# Designing an antibody against a gamma-butyrobetaine hydroxylase-like domain

The target is a gamma-butyrobetaine hydroxylase-like N-terminal domain-containing protein from Burkholderiaceae. Its site combines a tyrosine-bearing loop, a hydrophobic patch bordered by arginines, and the N-terminal segment.

Target sequence: MNVPDSVAIDAVSGTLSMRWPDGSAAQLPSAGLRAACLCAGCRKLKLDGLWSLSRADVKLLDARPTGYGLQLVFDDGHERGIFPWVYLERMAKGELD

Starting antibody Fv: VH: QVQLVQSGAEVKKPGSSVKVSCKASGYTSTLAYDSWVRQAPGQGLEYLGYILPIFDATNYNEKFKGRVTITADKSTSTAYMELSSLRSEDTAVYYCARLDVDYDGDYSPFVWGQGTMVTVSS VL: DVVMTQSPLSLPVTLGQPASISCRSSQSLQSEVSHAEQNWFQQRPGQSPRRLIYKASNRDSGVPDRFSGSGSGTDFTLKISRVEAEDVGVYYCMQILQSLFTFGQGTKLEIK

Predicted complex (target, then binder):
């Protein structure tokens, strides 16, 4: 499992930028991150077929580190999602199961 | 509200393997770390590793790499820890512990199973 | 490897008196994205551990307010303002770093 050594949010676009110790980097759009949230609420809505993106232009406001990933805060008021480091790495590589 | 129930006590001979199960019940998310910790009699807590079942992602304490295998069955909400090439010093209570990282978003519950005594004796 | 070192390892306390347990990690791994998450656990005799403190200073659900945690970087402290009989047990500091746990040796609290 690789953990980024730097994370930044582009304040204009809301894009999450990550860089790893091996020099690799990725930029993840805010709407893609919002759609990828796996918190209990988002999971339930997806399983019930009721999930939808709040807005196409939803923006990432904050990324709060934990010992196991990032808590992502969005401008639609959603902040319940913790994105594990392995999930962020797989999203950056385009590998989502 | 989440409960972890582990399989029963085991008595094993040196050189054999043991597989302990840990079933989660109650409301659980799939975004949780299923960790394994052991405690030898009269000793402290020793971490073995985890599985994050939604991604089938594991990580092991280096001390136990090569001997420990952690797996999960998402359909039954059950995690497993298998320890091979058992020695007498592997005699311990083995705990599973679950850290739910997406439970209500505000708070990450951390719950432990009841423990499974594994005795390795000749 | 990160090592968590507790002090003291044995803590006899008179009922109603305060108790303090220290924990030091061998390295501080706080960065912009790599954050060590420090916890305290209690294990009563014959029971599984339970979390008392998460993120260094937050009490877990149902934990009495006589328990408090503090510290940052490499130095952390658990305090019990007034020890009660049910506080007998072993106390462990722990950190989560990159999803891995590291435990201290434990501090056995006894009523003298």

All structures and binding outcomes here are computed rather than measured. Numbering runs sequentially along each chain. Each variant is made from, and compared with, the working design, meaning the best so far.

## The hydrophobic patch and the tyrosine loop

Would heavy-chain F55K/D104W with light-chain I96L be a gain or a loss for predicted binding?

Prediction: A large loss, with no reliable complex. Heavy-chain F55 originally lies against target L38, V86 and Y87, a hydrophobic surface that probably suits lysine poorly. However, heavy-chain D104 (a backbone bond to target R80) and light-chain I96 (against target G67 and Y68) also change, so the cause is unresolved.

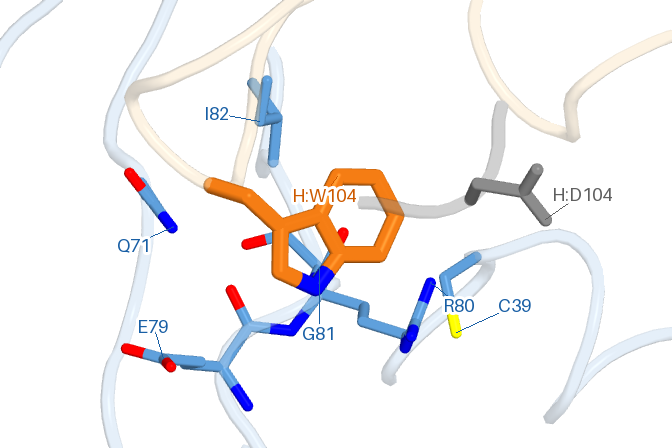
Heavy-chain D104W laid onto the earlier pose near target R80 and I82, with the old side chain gray, the new orange and target residues blue. Only one of the repeated predictions is pictured each time, with dashes for its possible hydrogen bonds; the text follows the consensus of the predictions, so the two can differ.

If you try heavy-chain L31I/Y33D/S108R, what outcome do you anticipate?

Prediction: A steep decline, leaving the antibody's placement uncertain. Beforehand, heavy-chain L31 touches target L38, while heavy-chain Y33 and S108 hydrogen-bond to target Y68, the former also packing against it. Removing a ring and introducing two charges may spoil that tyrosine's surroundings.

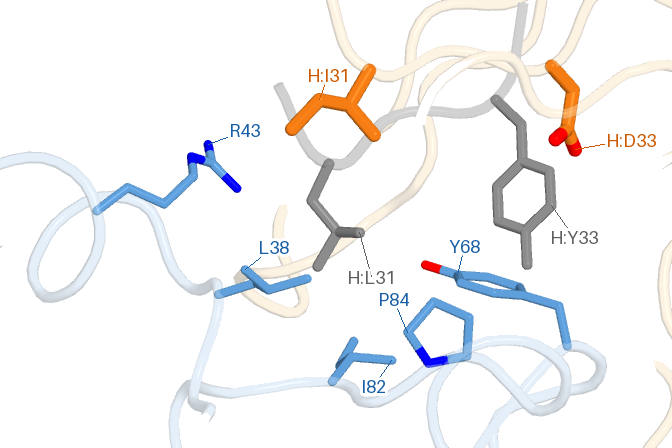
Heavy-chain L31I/Y33D near target L38, Y68 and P84.

How does heavy-chain Y33F with light-chain Q30L/H35S compare with the working design in predicted affinity?

Prediction: It matches closely and is not kept. Heavy-chain F33 still packs against target Y68 without the hydrogen bond, suggesting the hydroxyl is dispensable. Light-chain S35 loses target T66 but retains P65 and the backbone bond to G67. Light-chain position 30 makes no lasting contact either way.

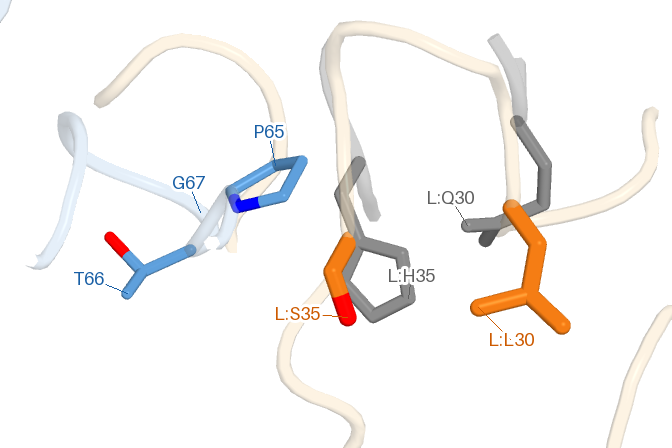
Light-chain Q30L/H35S with target P65, T66 and G67.

Is light-chain V33H/E37F expected to strengthen binding?

Prediction: No, binding weakens greatly, and no dependable pose emerges. Light-chain V33 normally rests on target D5, S6 and V7, while light-chain E37 hydrogen-bonds to the target G67 backbone. Phenylalanine cannot make that bond, and either new ring may crowd the interface.

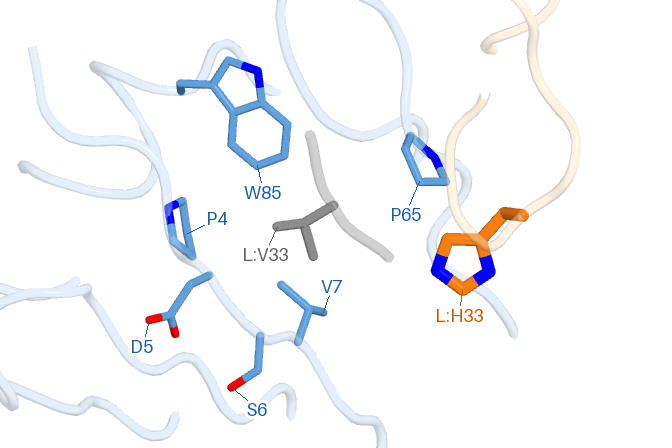
Light-chain V33H laid onto the earlier pose beside target D5, S6 and V7.

Would heavy-chain L99F with light-chain E32K be a gain or a loss?

Prediction: Neither, so the starting design stays. Heavy-chain position 99 meets target Y68 with either hydrophobic side chain, and light-chain K32 gives up only glancing contacts. Elsewhere, heavy-chain D104 gains a salt bridge to target R80, while heavy-chain Y33 loses its hydrogen bond.

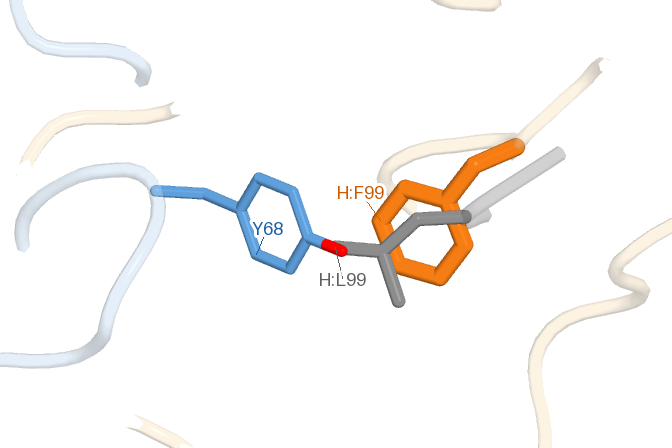
Heavy-chain L99F beside target Y68.

## The light-chain loops and the target's N-terminal segment

What do you anticipate from heavy-chain A57M with light-chain E37V/S99L?

Prediction: A sharp decline. In the working design, heavy-chain A57 touches target V86, and both light-chain residues hydrogen-bond to the target G67 backbone. Valine lacks glutamate's bonding group and the other edits add bulk, but without a trustworthy pose these remain possible causes only.

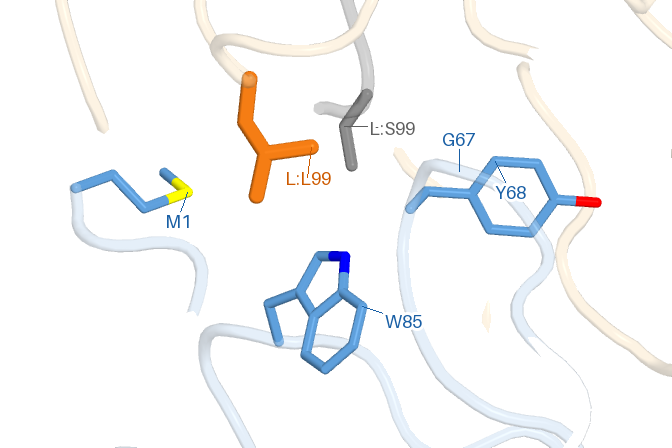
Light-chain S99L near target M1, G67 and W85.

How does heavy-chain A57F with light-chain E32Y/S99W compare with the working design?

Prediction: It falls far short and cannot be placed reliably. Aromatic rings replace an alanine against target V86, a glutamate grazing the target and a serine backbone-bonded to target G67. Crowding is plausible, since the previous variant enlarges the same two small residues.

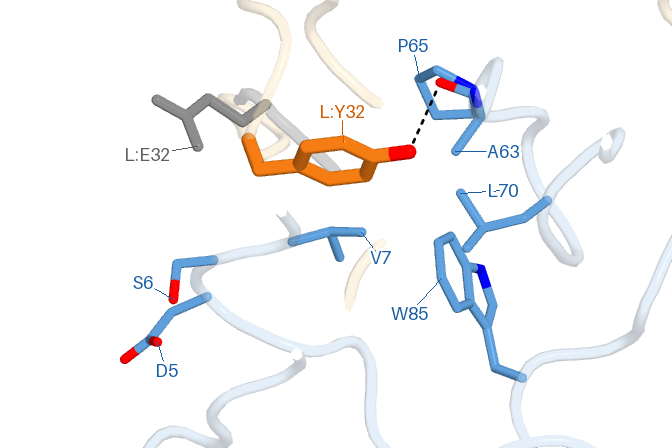
Light-chain E32Y near target V7, P65 and W85.

Does heavy-chain Y33F/Y103G with light-chain S99D bring stronger predicted binding?

Prediction: Yes, and all three edits join the working design. Heavy-chain F33 keeps its packing on target Y68, which gains a hydrogen bond from light-chain E37. Heavy-chain G103 grazes target R80, replacing a tyrosine without stable contacts, and light-chain D99 preserves the backbone bond to target G67. These modest changes do not single out a cause.

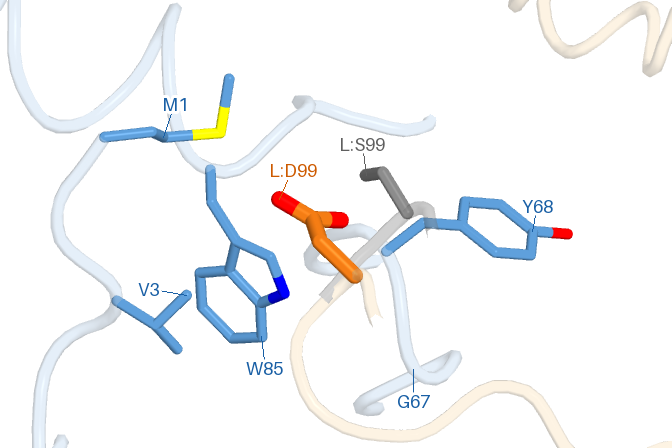
Light-chain S99D near target M1, V3 and G67.

Would light-chain E32S/E37D be a gain or a loss?

Prediction: A gain, and both edits carry forward. Light-chain S32 hydrogen-bonds to the target V7 backbone, which glutamate only brushes. The shorter light-chain D37 loses the bond to target Y68, while light-chain V33 and D99 now reach target W85. A small polar residue may fit better beside the N-terminal strand, although neither edit is tested alone.

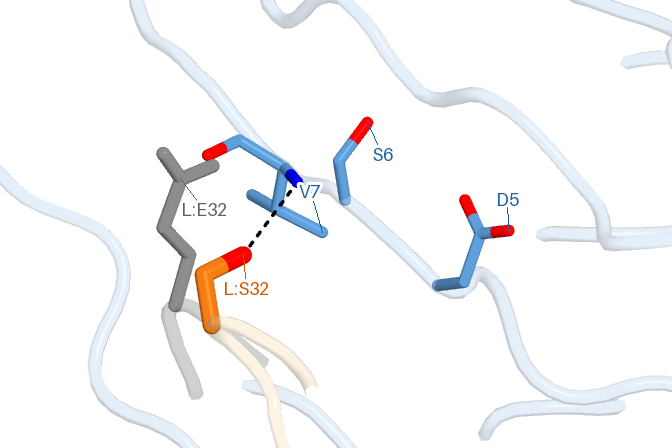
Light-chain E32S beside target D5, S6 and V7.

## The arginine rim and neighbouring loops

If you try heavy-chain T30G/Y50E/I54T, what do you expect?

Prediction: A decline. Heavy-chain E50 loses the tyrosine's packing on target M1, and heavy-chain T54 loses faint contacts with target L38 and R43. Heavy-chain position 30 skims target R43 either way. Reduced hydrophobic coverage may explain the result.

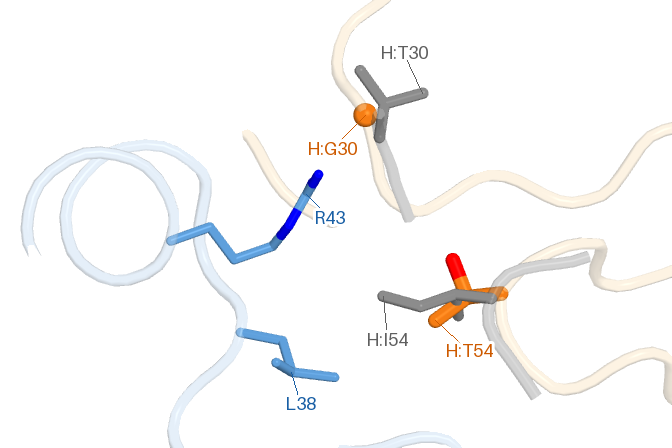
Heavy-chain T30G/I54T near target L38 and R43.

How does heavy-chain D102L with light-chain S31A compare in modelled affinity?

Prediction: It falls far below the working design. Heavy-chain L102 keeps the backbone bond to target A40 but loses aspartate's salt bridge and packing with target R43. Light-chain A31 gives up contact with target D5. The missing charge pair is a likely contributor.

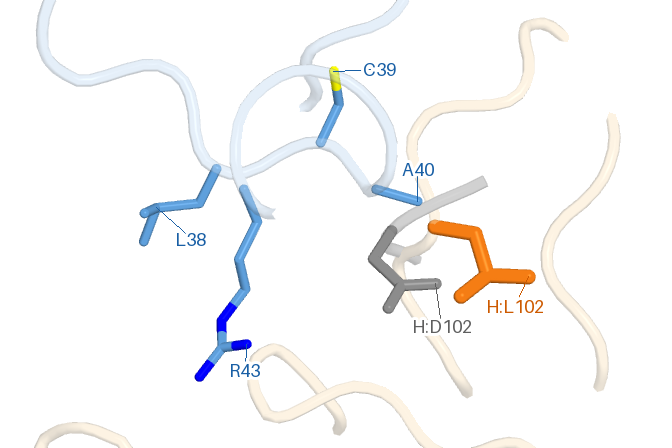
Heavy-chain D102L beside target A40 and R43.

Is heavy-chain G105D with light-chain H35F/D37M expected to bind more strongly?

Prediction: No, binding weakens greatly. Two backbone bonds disappear: heavy-chain G105 to target R80, and light-chain H35 to target G67. Light-chain F35 and M37 find packing on the target's tyrosine loop, but the antibody shifts and heavy-chain F33 leaves target Y68. The new packing apparently cannot compensate.

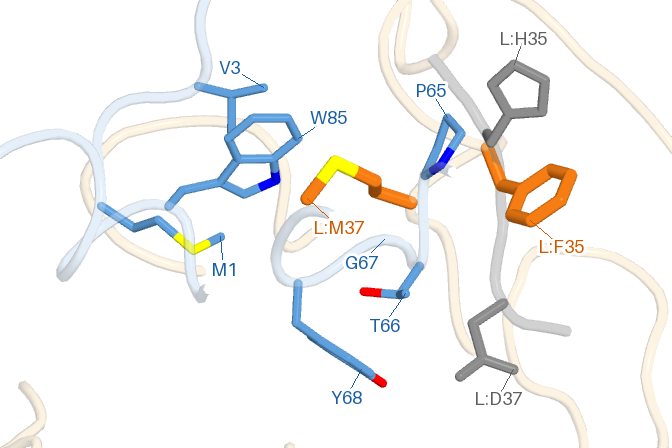
Light-chain H35F/D37M near target P65, T66, G67 and Y68.

Would heavy-chain L99E/D102N be a gain or a loss?

Prediction: A loss. Heavy-chain E99 adds a hydrogen bond to target Y68, but puts a charge where leucine and phenylalanine both appear acceptable. Neutral heavy-chain N102 trades target A40 and R43 for C39 and I82. Burying the acid or breaking the salt bridge may outweigh the new contacts.

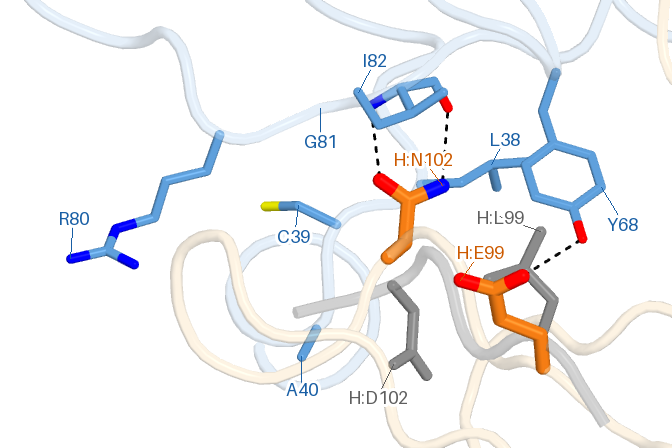
Heavy-chain L99E/D102N near target C39, Y68 and I82.

What outcome do you anticipate for heavy-chain Y50L with light-chain I96N?

Prediction: A severe decline, with no convincing bound arrangement. Heavy-chain Y50 otherwise covers target M1, and light-chain I96 lies against target G67 and Y68. Leucine may lack the ring's reach, while polar asparagine probably replaces isoleucine's packing poorly.

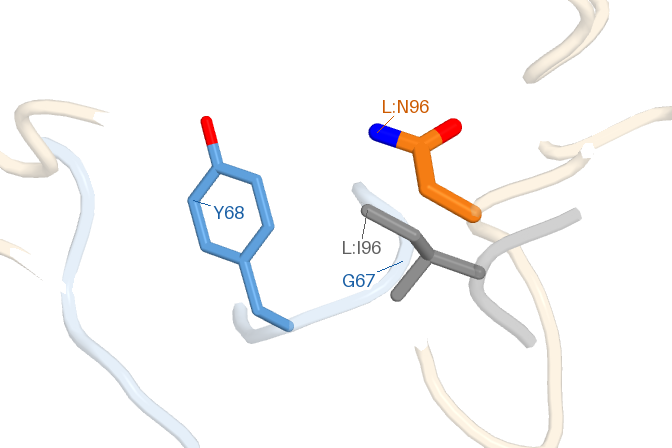
Light-chain I96N beside target G67 and Y68.

How does heavy-chain D56E/D102V compare with the working design?

Prediction: It falls far short. Either acid at heavy-chain position 56 only grazes target R90. Heavy-chain V102 keeps the bond to target A40 and packs against L38 and C39, but forfeits the R43 salt bridge. All three replacements of this aspartate lose that bridge and fare worse, suggesting the charge matters, though each has a companion edit.

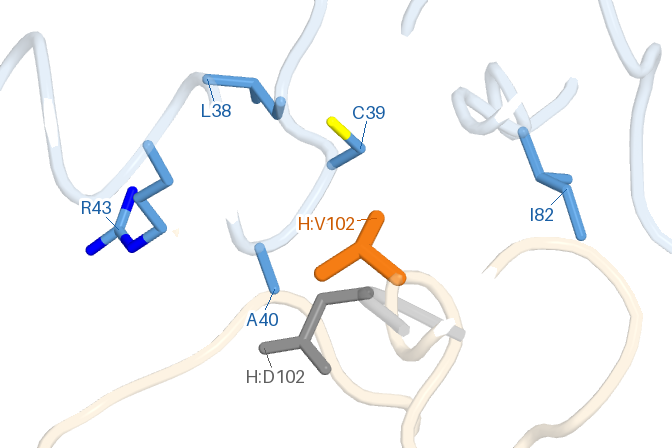
Heavy-chain D102V near target L38, C39, A40 and R43.

## The surface around target I82 and P84

Does heavy-chain S29G/L31V/S108G bring stronger modelled binding?

Prediction: No, it weakens sharply. The shorter heavy-chain V31 holds target L38 but misses P84. Heavy-chain G108 loses serine's hydrogen bond to target Y68, and heavy-chain G29 loses a faint touch on target R43. The glycines may also loosen their loops.

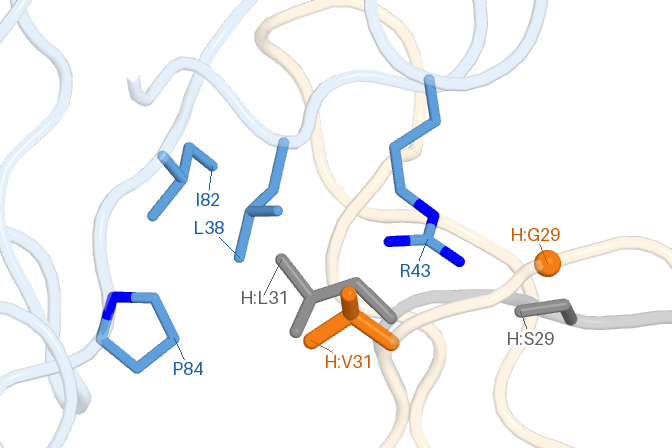
Heavy-chain S29G/L31V near target L38, R43 and P84.

Would heavy-chain L52M/V101I with light-chain Q98G be a gain or a loss?

Prediction: A gain, and all three edits are kept. Heavy-chain I101, one carbon larger than valine, adds target I82 and P84 to its Y68 contact, and heavy-chain M52 stays on target P84. Light-chain G98 loses target V3 but preserves the backbone bond to G67. Fuller hydrophobic packing is a plausible reason, though no edit is isolated.

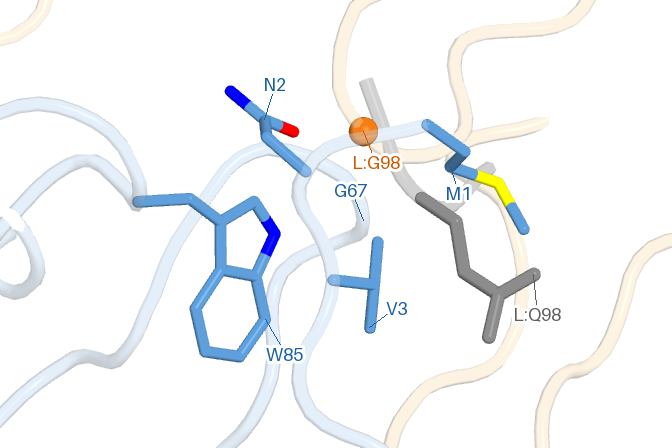
Light-chain Q98G near target V3, G67 and W85.

## The whole interface

The best design carries heavy-chain Y33F/L52M/V101I/Y103G and light-chain E32S/E37D/Q98G/S99D, and is predicted to bind far better than the start.

Final sequence: VH: QVQLVQSGAEVKKPGSSVKVSCKASGYTSTLAFDSWVRQAPGQGLEYLGYIMPIFDATNYNEKFKGRVTITADKSTSTAYMELSSLRSEDTAVYYCARLDIDGDGDYSPFVWGQGTMVTVSS VL: DVVMTQSPLSLPVTLGQPASISCRSSQSLQSSVSHADQNWFQQRPGQSPRRLIYKASNRDSGVPDRFSGSGSGTDFTLKISRVEAEDVGVYYCMQILGDLFTFGQGTKLEIK

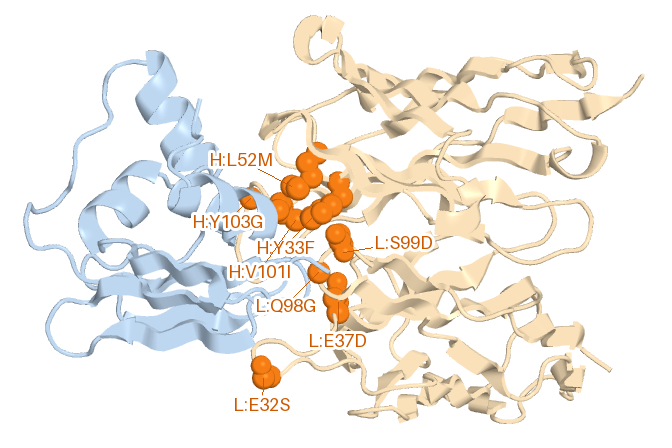
The final complex, with the target pale blue, the antibody pale orange and side chains that differ from the start as orange spheres.

The predictions favor surrounding target Y68 with hydrophobic side chains (heavy-chain F33, L99 and I101, and light-chain I96), plus a hydrogen bond from heavy-chain S108. On the patch around target L38 and P84, they favor nonpolar heavy-chain L31, M52, I54 and F55. Aspartate is preferred at heavy-chain position 102, near target R43, although the final model shows only its backbone bond to target A40.

In the light chain, the predictions favor backbone bonds from positions 35 and 98 to target G67, with a small polar residue at 32 and valine at 33 against the target's N-terminal strand.

Because edits come in groups, the cautions are inferences. The predictions disfavor charged or polar replacements at the hydrophobic contacts, removing the charge of heavy-chain D102, hydrophobic residues at light-chain position 37, and added bulk at heavy-chain position 57 together with light-chain position 99.